The starting design is a 70-residue helical minibinder against a STAS domain-containing protein from Desulfonatronovibrio.

Target sequence: MANFEVSSDSTKAVMNLQGNLNVEHASELHRMILETLQKHEVVQIDMSNVESVDLTFLQLVCALYKEAVRGGKRLIFEPIPHRIVKKAEKMGFTEEYTGGYFWKGDVDA

Starting design: SEREEIERLLERFERATRRYPLDSPEVREILEELAEAVRAAVAEGFDRAALEYLFDRFERLLFPGLLRNQ

Predicted structure:
Amino acid sequence: MANFEVSSDSTKAVMNLQGNLNVEHASELHRMILETLQKHEVVQIDMSNVESVDLTFLQLVCALYKEAVRGGKRLIFEPIPHRIVKKAEKMGFTEEYTGGYFWKGDVDA
Amino acid sequence: SEREEIERLLERFERATRRYPLDSPEVREILEELAEAVRAAVAEGFDRAALEYLFDRFERLLFPGLLRNQ
């Protein structure tokens, strides 16, 4: 099961995601991250303990970036395990292919 | 024809999500086929503009009512 923790002050929240982020959890993750974006100026998604992602989660990331832009909010995915960055690239999920609505592929390099 | 295959899978996805929850076995099977088709298309050098269009369409099916083009 995906797990998450939130720590925040009035302007920034950090959400720690864990486990397998897939279609089973997509609606819950969408709701929770969107609600956090509505309550804070900056939301950082820490993916260091994420085991796997699927197509649905990658598309969710794109959707959340669009919501952040629409709401004038900042969404940051950091850190992201390198294997997840590479999986996203192999599936065409890059900032370039999404029209600017995805994380950058070289976040630690 | 990678585009045509992905478009057919998106149509199947749309029909399935009208009948079944996103986490149903029926939808999961289609999502697995779609993920493989996308990965294969990207490996073959799939056109960027076409991929952006297909991702936008998939997003609208997953999250109806998210941002409308104006």

The binder lays its second and third helices against the target. On helix 2, R28 and L31 cover target V23, L34 and A35 meet target L55, and V38 and V42 reach target M91. Helix 3 runs from R48, paired with target E96, through F55, over target G92 and F93, to F63, beside target H30, L60 and A63. Between them, binder F58 and L62 lie against target Q59, while binder D56 and E59 form salt bridges with target K66.

However plausible they look, all structures and binding effects described here are computed, not measured. Every mutation is in the binder.

## Variant 1: L34K and A35M

L34K with A35M is predicted to diminish binding greatly. Both original helix 2 residues rest on target L55, and the variant has no reliable bound pose. A charge beside that leucine or extra bulk at position 35 could be responsible. The starting design remains the running best.

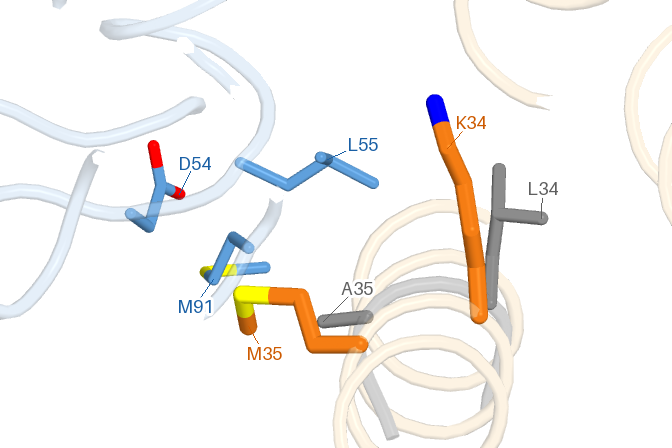
L34K and A35M, overlaid on the earlier pose near target D54, L55 and M91, with old side chains gray, new ones orange and target residues blue. These views use one predicted model apiece and draw its polar contacts as dashes; a bond that most other predictions lack is treated as absent in the text.

## Variant 2: R39K

R39K leaves predicted affinity about level. The helix 2 arginine only grazes target K90, whereas lysine lies against target M91. Binder R48 also trades its salt bridge with target E96 for a hydrogen bond to that residue's backbone. The mutation is not kept.

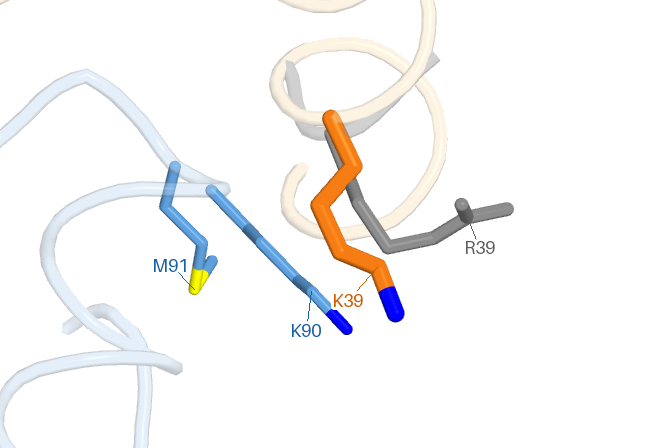
R39K beside target K90 and M91.

## Variant 3: R48E and F55L

With R48E and F55L on helix 3, the modelled interaction gets much weaker. Glutamate keeps the contact with target Y97 but cannot form a salt bridge with the equally acidic target E96. Leucine retains target F93 and adds a backbone hydrogen bond to target Q59, but leaves G92, and binder L62 loses Q59. Either charge reversal or loss of the ring could explain the result, and both are dropped.

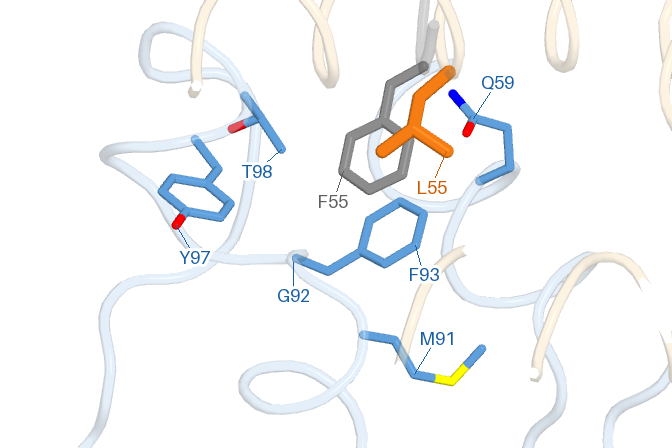
F55L among target Q59, M91, G92, F93, Y97 and T98.

## Variant 4: E59Q and F63Y

The variant carrying E59Q and F63Y is expected to be a weaker binder. The new glutamine hydrogen-bonds to target Q59 and K66 but lacks the charge for a salt bridge. Tyrosine leaves target L60 and A63, keeps H30, reaches A26 and hydrogen-bonds to the backbone of target T56. The added hydrogen bonds apparently do not repay the lost ion pair and packing, and neither mutation stays.

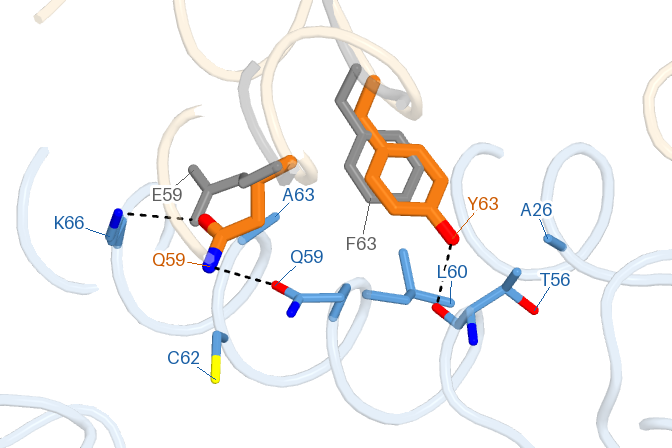
E59Q and F63Y with target A26, T56, Q59, L60, C62, A63 and K66.

## Variant 5: F58H and L66H

Predicted affinity decreases sharply with F58H and L66H. No dependable pose emerges to replace the contacts of F58 with target L55 and Q59, or of L66 with target E67. A smaller, more polar ring may cover target L55 poorly, but the two effects cannot be separated. The pair is discarded.

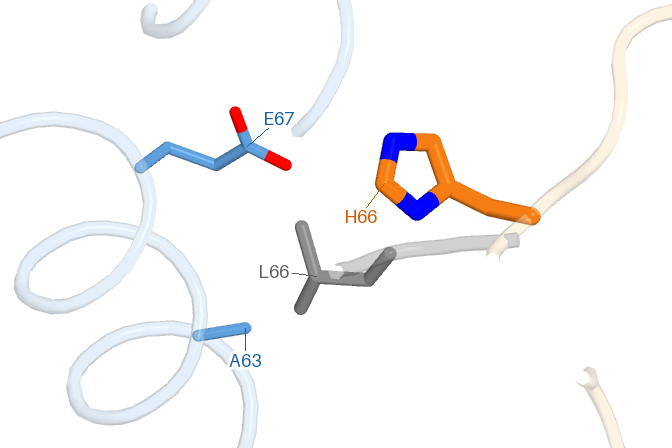
L66H, superimposed on the earlier pose, near target A63 and E67.

## Variant 6: L66I

L66I makes little difference to predicted binding. Near the end of helix 3, isoleucine keeps the contact with target E67 and adds target H30. An extra contact at this edge seems to count for little, and the running best is unchanged.

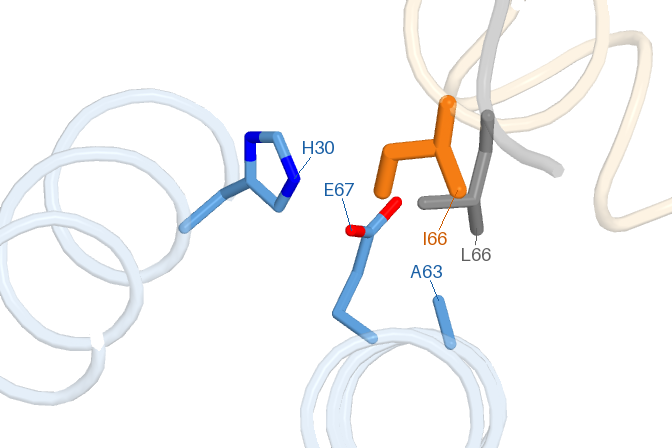
L66I near target H30, A63 and E67.

## Variant 7: L34R

L34R is expected to give a far weaker binder. It replaces the leucine against target L55, and the model no longer settles on a trustworthy pose. This single mutation suggests that the site needs a nonpolar partner, and that lysine alone may have accounted for variant 1. Leucine stays.

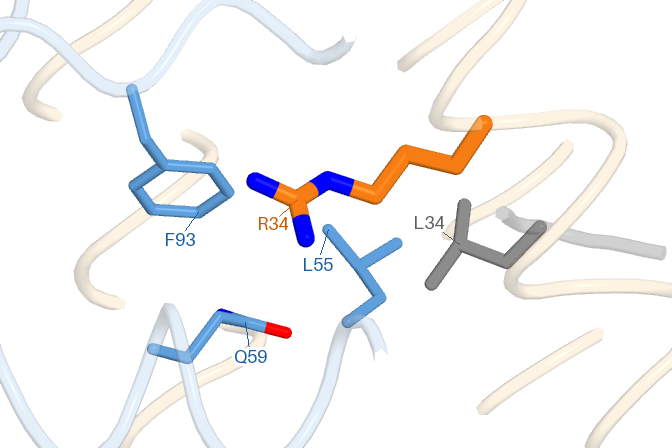
L34R with target L55, Q59 and F93.

## Variant 8: E2M and E52I

Together, E2M and E52I are predicted to boost binding. Position 2, on helix 1, has no lasting target contact in either form. On helix 3, E52 only skims target Y97, T98 and G99, while isoleucine settles against Y97. Nonpolar packing on that ring is the likelier cause, although it is not tested alone. This variant becomes the running best.

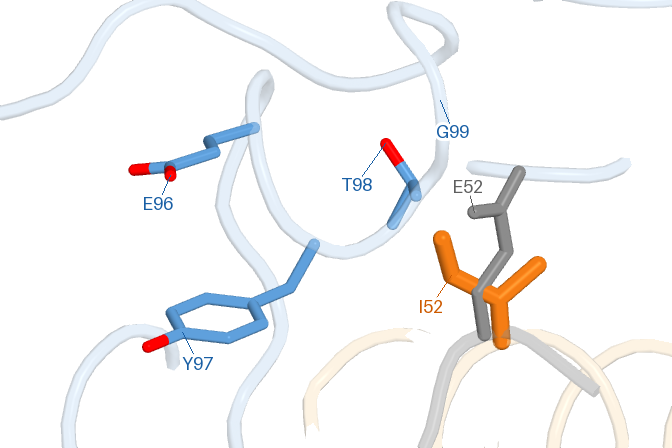
E52I beside target E96, Y97, T98 and G99.

## Variant 9: L66R

With L66R, the modelled interaction is essentially unchanged. In the running best, leucine touches target H30 and E67. Arginine retains only H30 and forms no salt bridge with the nearby glutamate, so complementary charge brings no evident benefit. It is not adopted.

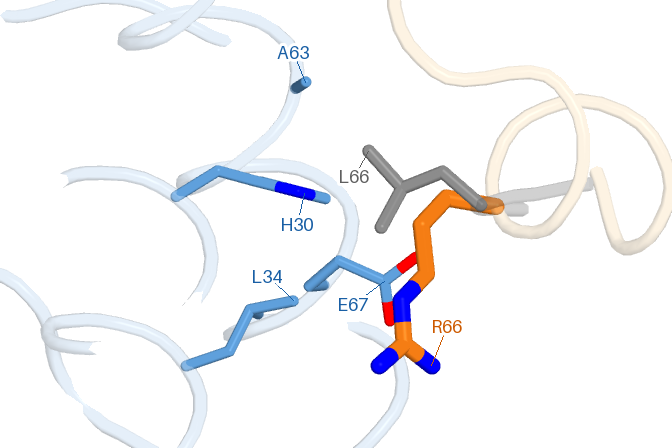
L66R with target H30, L34, A63 and E67.

## Variant 10: L31Y and L62H

Combining L31Y and L62H causes a large decrease in predicted affinity. The original leucines cover target V23 from helix 2 and target T56 and Q59 from helix 3, and the variant's placement is uncertain. Rigid, partly polar rings may fit these sites poorly, though either mutation could dominate. Both leucines remain.

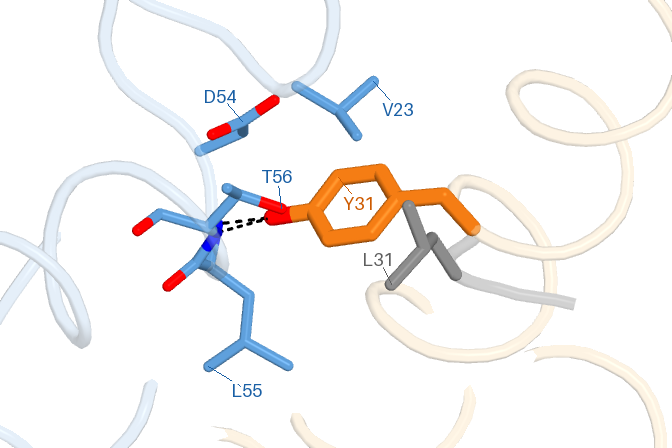
L31Y near target V23, D54, L55 and T56.

## Variant 11: L51R and F63H

L51R with F63H is expected to bind about as well as the running best. Arginine lies against target Y97, which leucine now only brushes. Histidine gives up target L60 and A63 and scarcely reaches H30. Binder L66 moves from target E67 to A26 and gains a backbone hydrogen bond to target S27, while binder F55 gains one to target Q59. Gains may offset losses, or the F63 contacts may be dispensable. Neither mutation is carried forward.

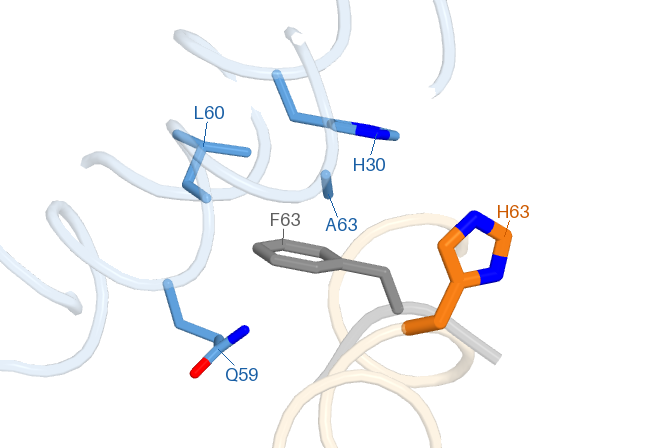
F63H with target H30, Q59, L60 and A63.

## Variant 12: F58L

The modelled interaction gets weaker with F58L. Leucine still touches target L55 and Q59, but binder L34 loses target L55, binder E59 loses its hydrogen bond to target Q59, and binder F63 leaves target H30. New contacts elsewhere, including binder I52 with target T98, do not compensate. The full phenyl ring probably helps seat its neighbors, and it is retained.

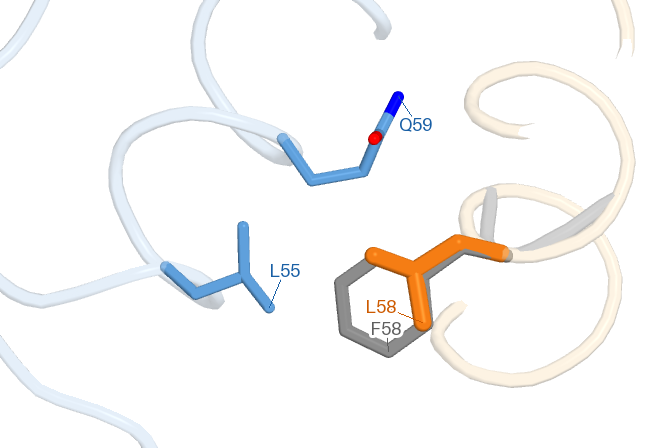
F58L against target L55 and Q59.

## Variant 13: F63L

F63L increases predicted affinity. Of the target residues H30, L60 and A63 touched by phenylalanine, leucine keeps only A63. Binder L66 shifts from target E67 to A26 and makes a backbone hydrogen bond to target S27, while binder L22 slips off target V23. A smaller side chain may let the helix end settle better. The same shift accompanies histidine in variant 11 without a net gain, so leucine's nonpolar contact may matter too. This is the new running best.

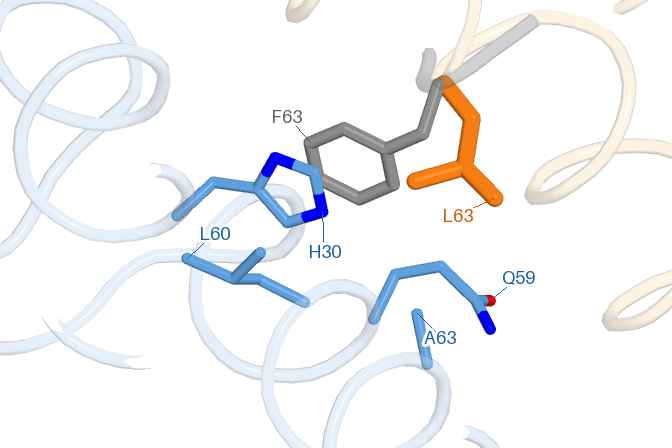
F63L near target H30, Q59, L60 and A63.

## Variant 14: F55Y and F58N

F55Y and F58N together are predicted to diminish binding severely. Tyrosine adds target Y97 and hydrogen-bonds to the backbone of target M91 and G92, but asparagine loses target L55. Binder R28, A35 and I52 also lose their respective contacts with target V23, L55 and Y97, and binder D23 approaches the like-charged target E24. The outcome fits a need for phenylalanine at position 58, although tyrosine may contribute. Both mutations are set aside.

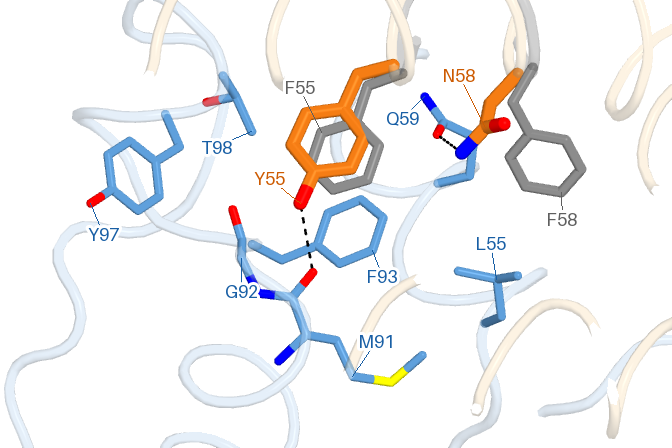
F55Y and F58N among target L55, Q59, M91, G92, F93, Y97 and T98.

## Variant 15: L67E

Predicted affinity holds roughly steady with L67E. The leucine at the end of helix 3 makes only glancing contact with target H30, and glutamate makes no consistent contact. The position appears peripheral, and the mutation is not kept.

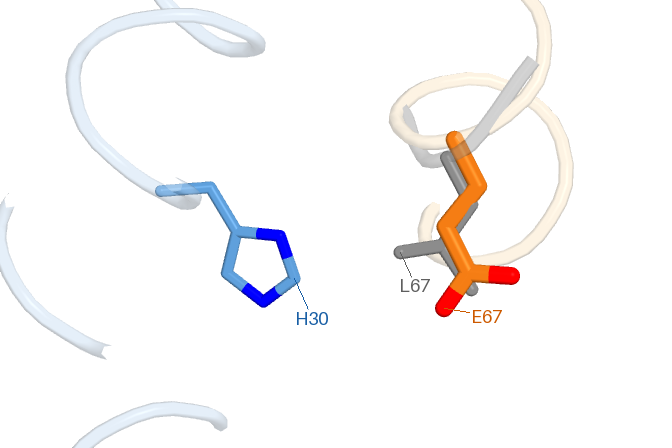
L67E near target H30.

## Variant 16: L22I and V38L

The variant with L22I and V38L is expected to be a stronger binder. In the loop before helix 2, isoleucine firms up a marginal contact with target V23. The longer leucine at position 38 spans target L55 and M91, where valine reaches only M91. Binder R39 gains target M91 and binder I52 gains target T98 and G99, while binder V42 loses target G92 and binder L66 loses target H30. Fuller nonpolar packing is a plausible cause, though neither mutation is isolated. Both are kept.

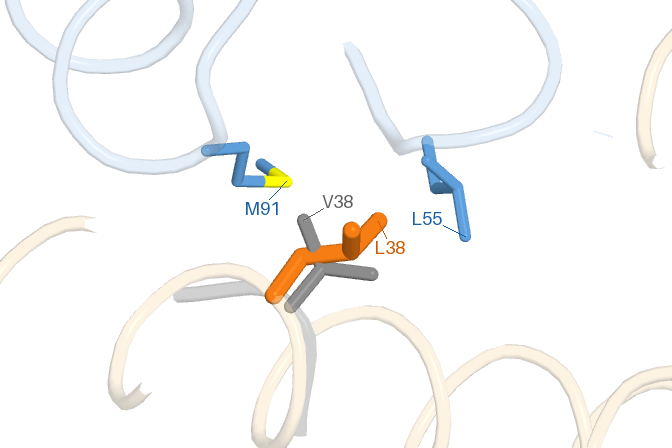
V38L with target L55 and M91.

## What the target wants

The best design overall is variant 16, carrying E2M, L22I, V38L, E52I and F63L. Its interface is modelled with confidence, and it is predicted to bind far more strongly than the starting design.

Final design: SMREEIERLLERFERATRRYPIDSPEVREILEELAEALRAAVAEGFDRAALIYLFDRFERLLLPGLLRNQ

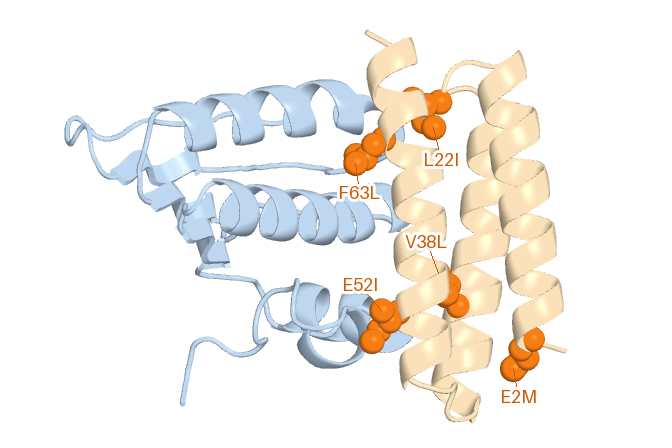
The final complex, with the target pale blue, the binder pale orange and side chains that differ from the start as orange spheres.

The predictions favor a continuous nonpolar face over target V23, L55 and M91. Binder L34 and F58, both against target L55, have the clearest support: the first needs to stay nonpolar, and the second does best as a full phenyl ring. Aliphatic binder residues I22 and L31 cover target V23, L38 bridges target L55 and M91, and L62 covers target T56 and Q59.

Along helix 3, the models favor isoleucine at position 52 and phenylalanine at 55 over the target's G92 to G99 stretch, and leucine rather than a ring at 63. Binder R48 near target E96 and the acidic D56 and E59 facing target K66 are worth preserving. Apart from 63, these helix 3 preferences rest on paired mutations or, for D56, on the structure alone. Binder positions 39, 66 and 67 tolerate the substitutions tried.

The predictions argue against putting charged or polar side chains over target L55, shrinking binder F58, or giving up central packing in exchange for hydrogen bonds.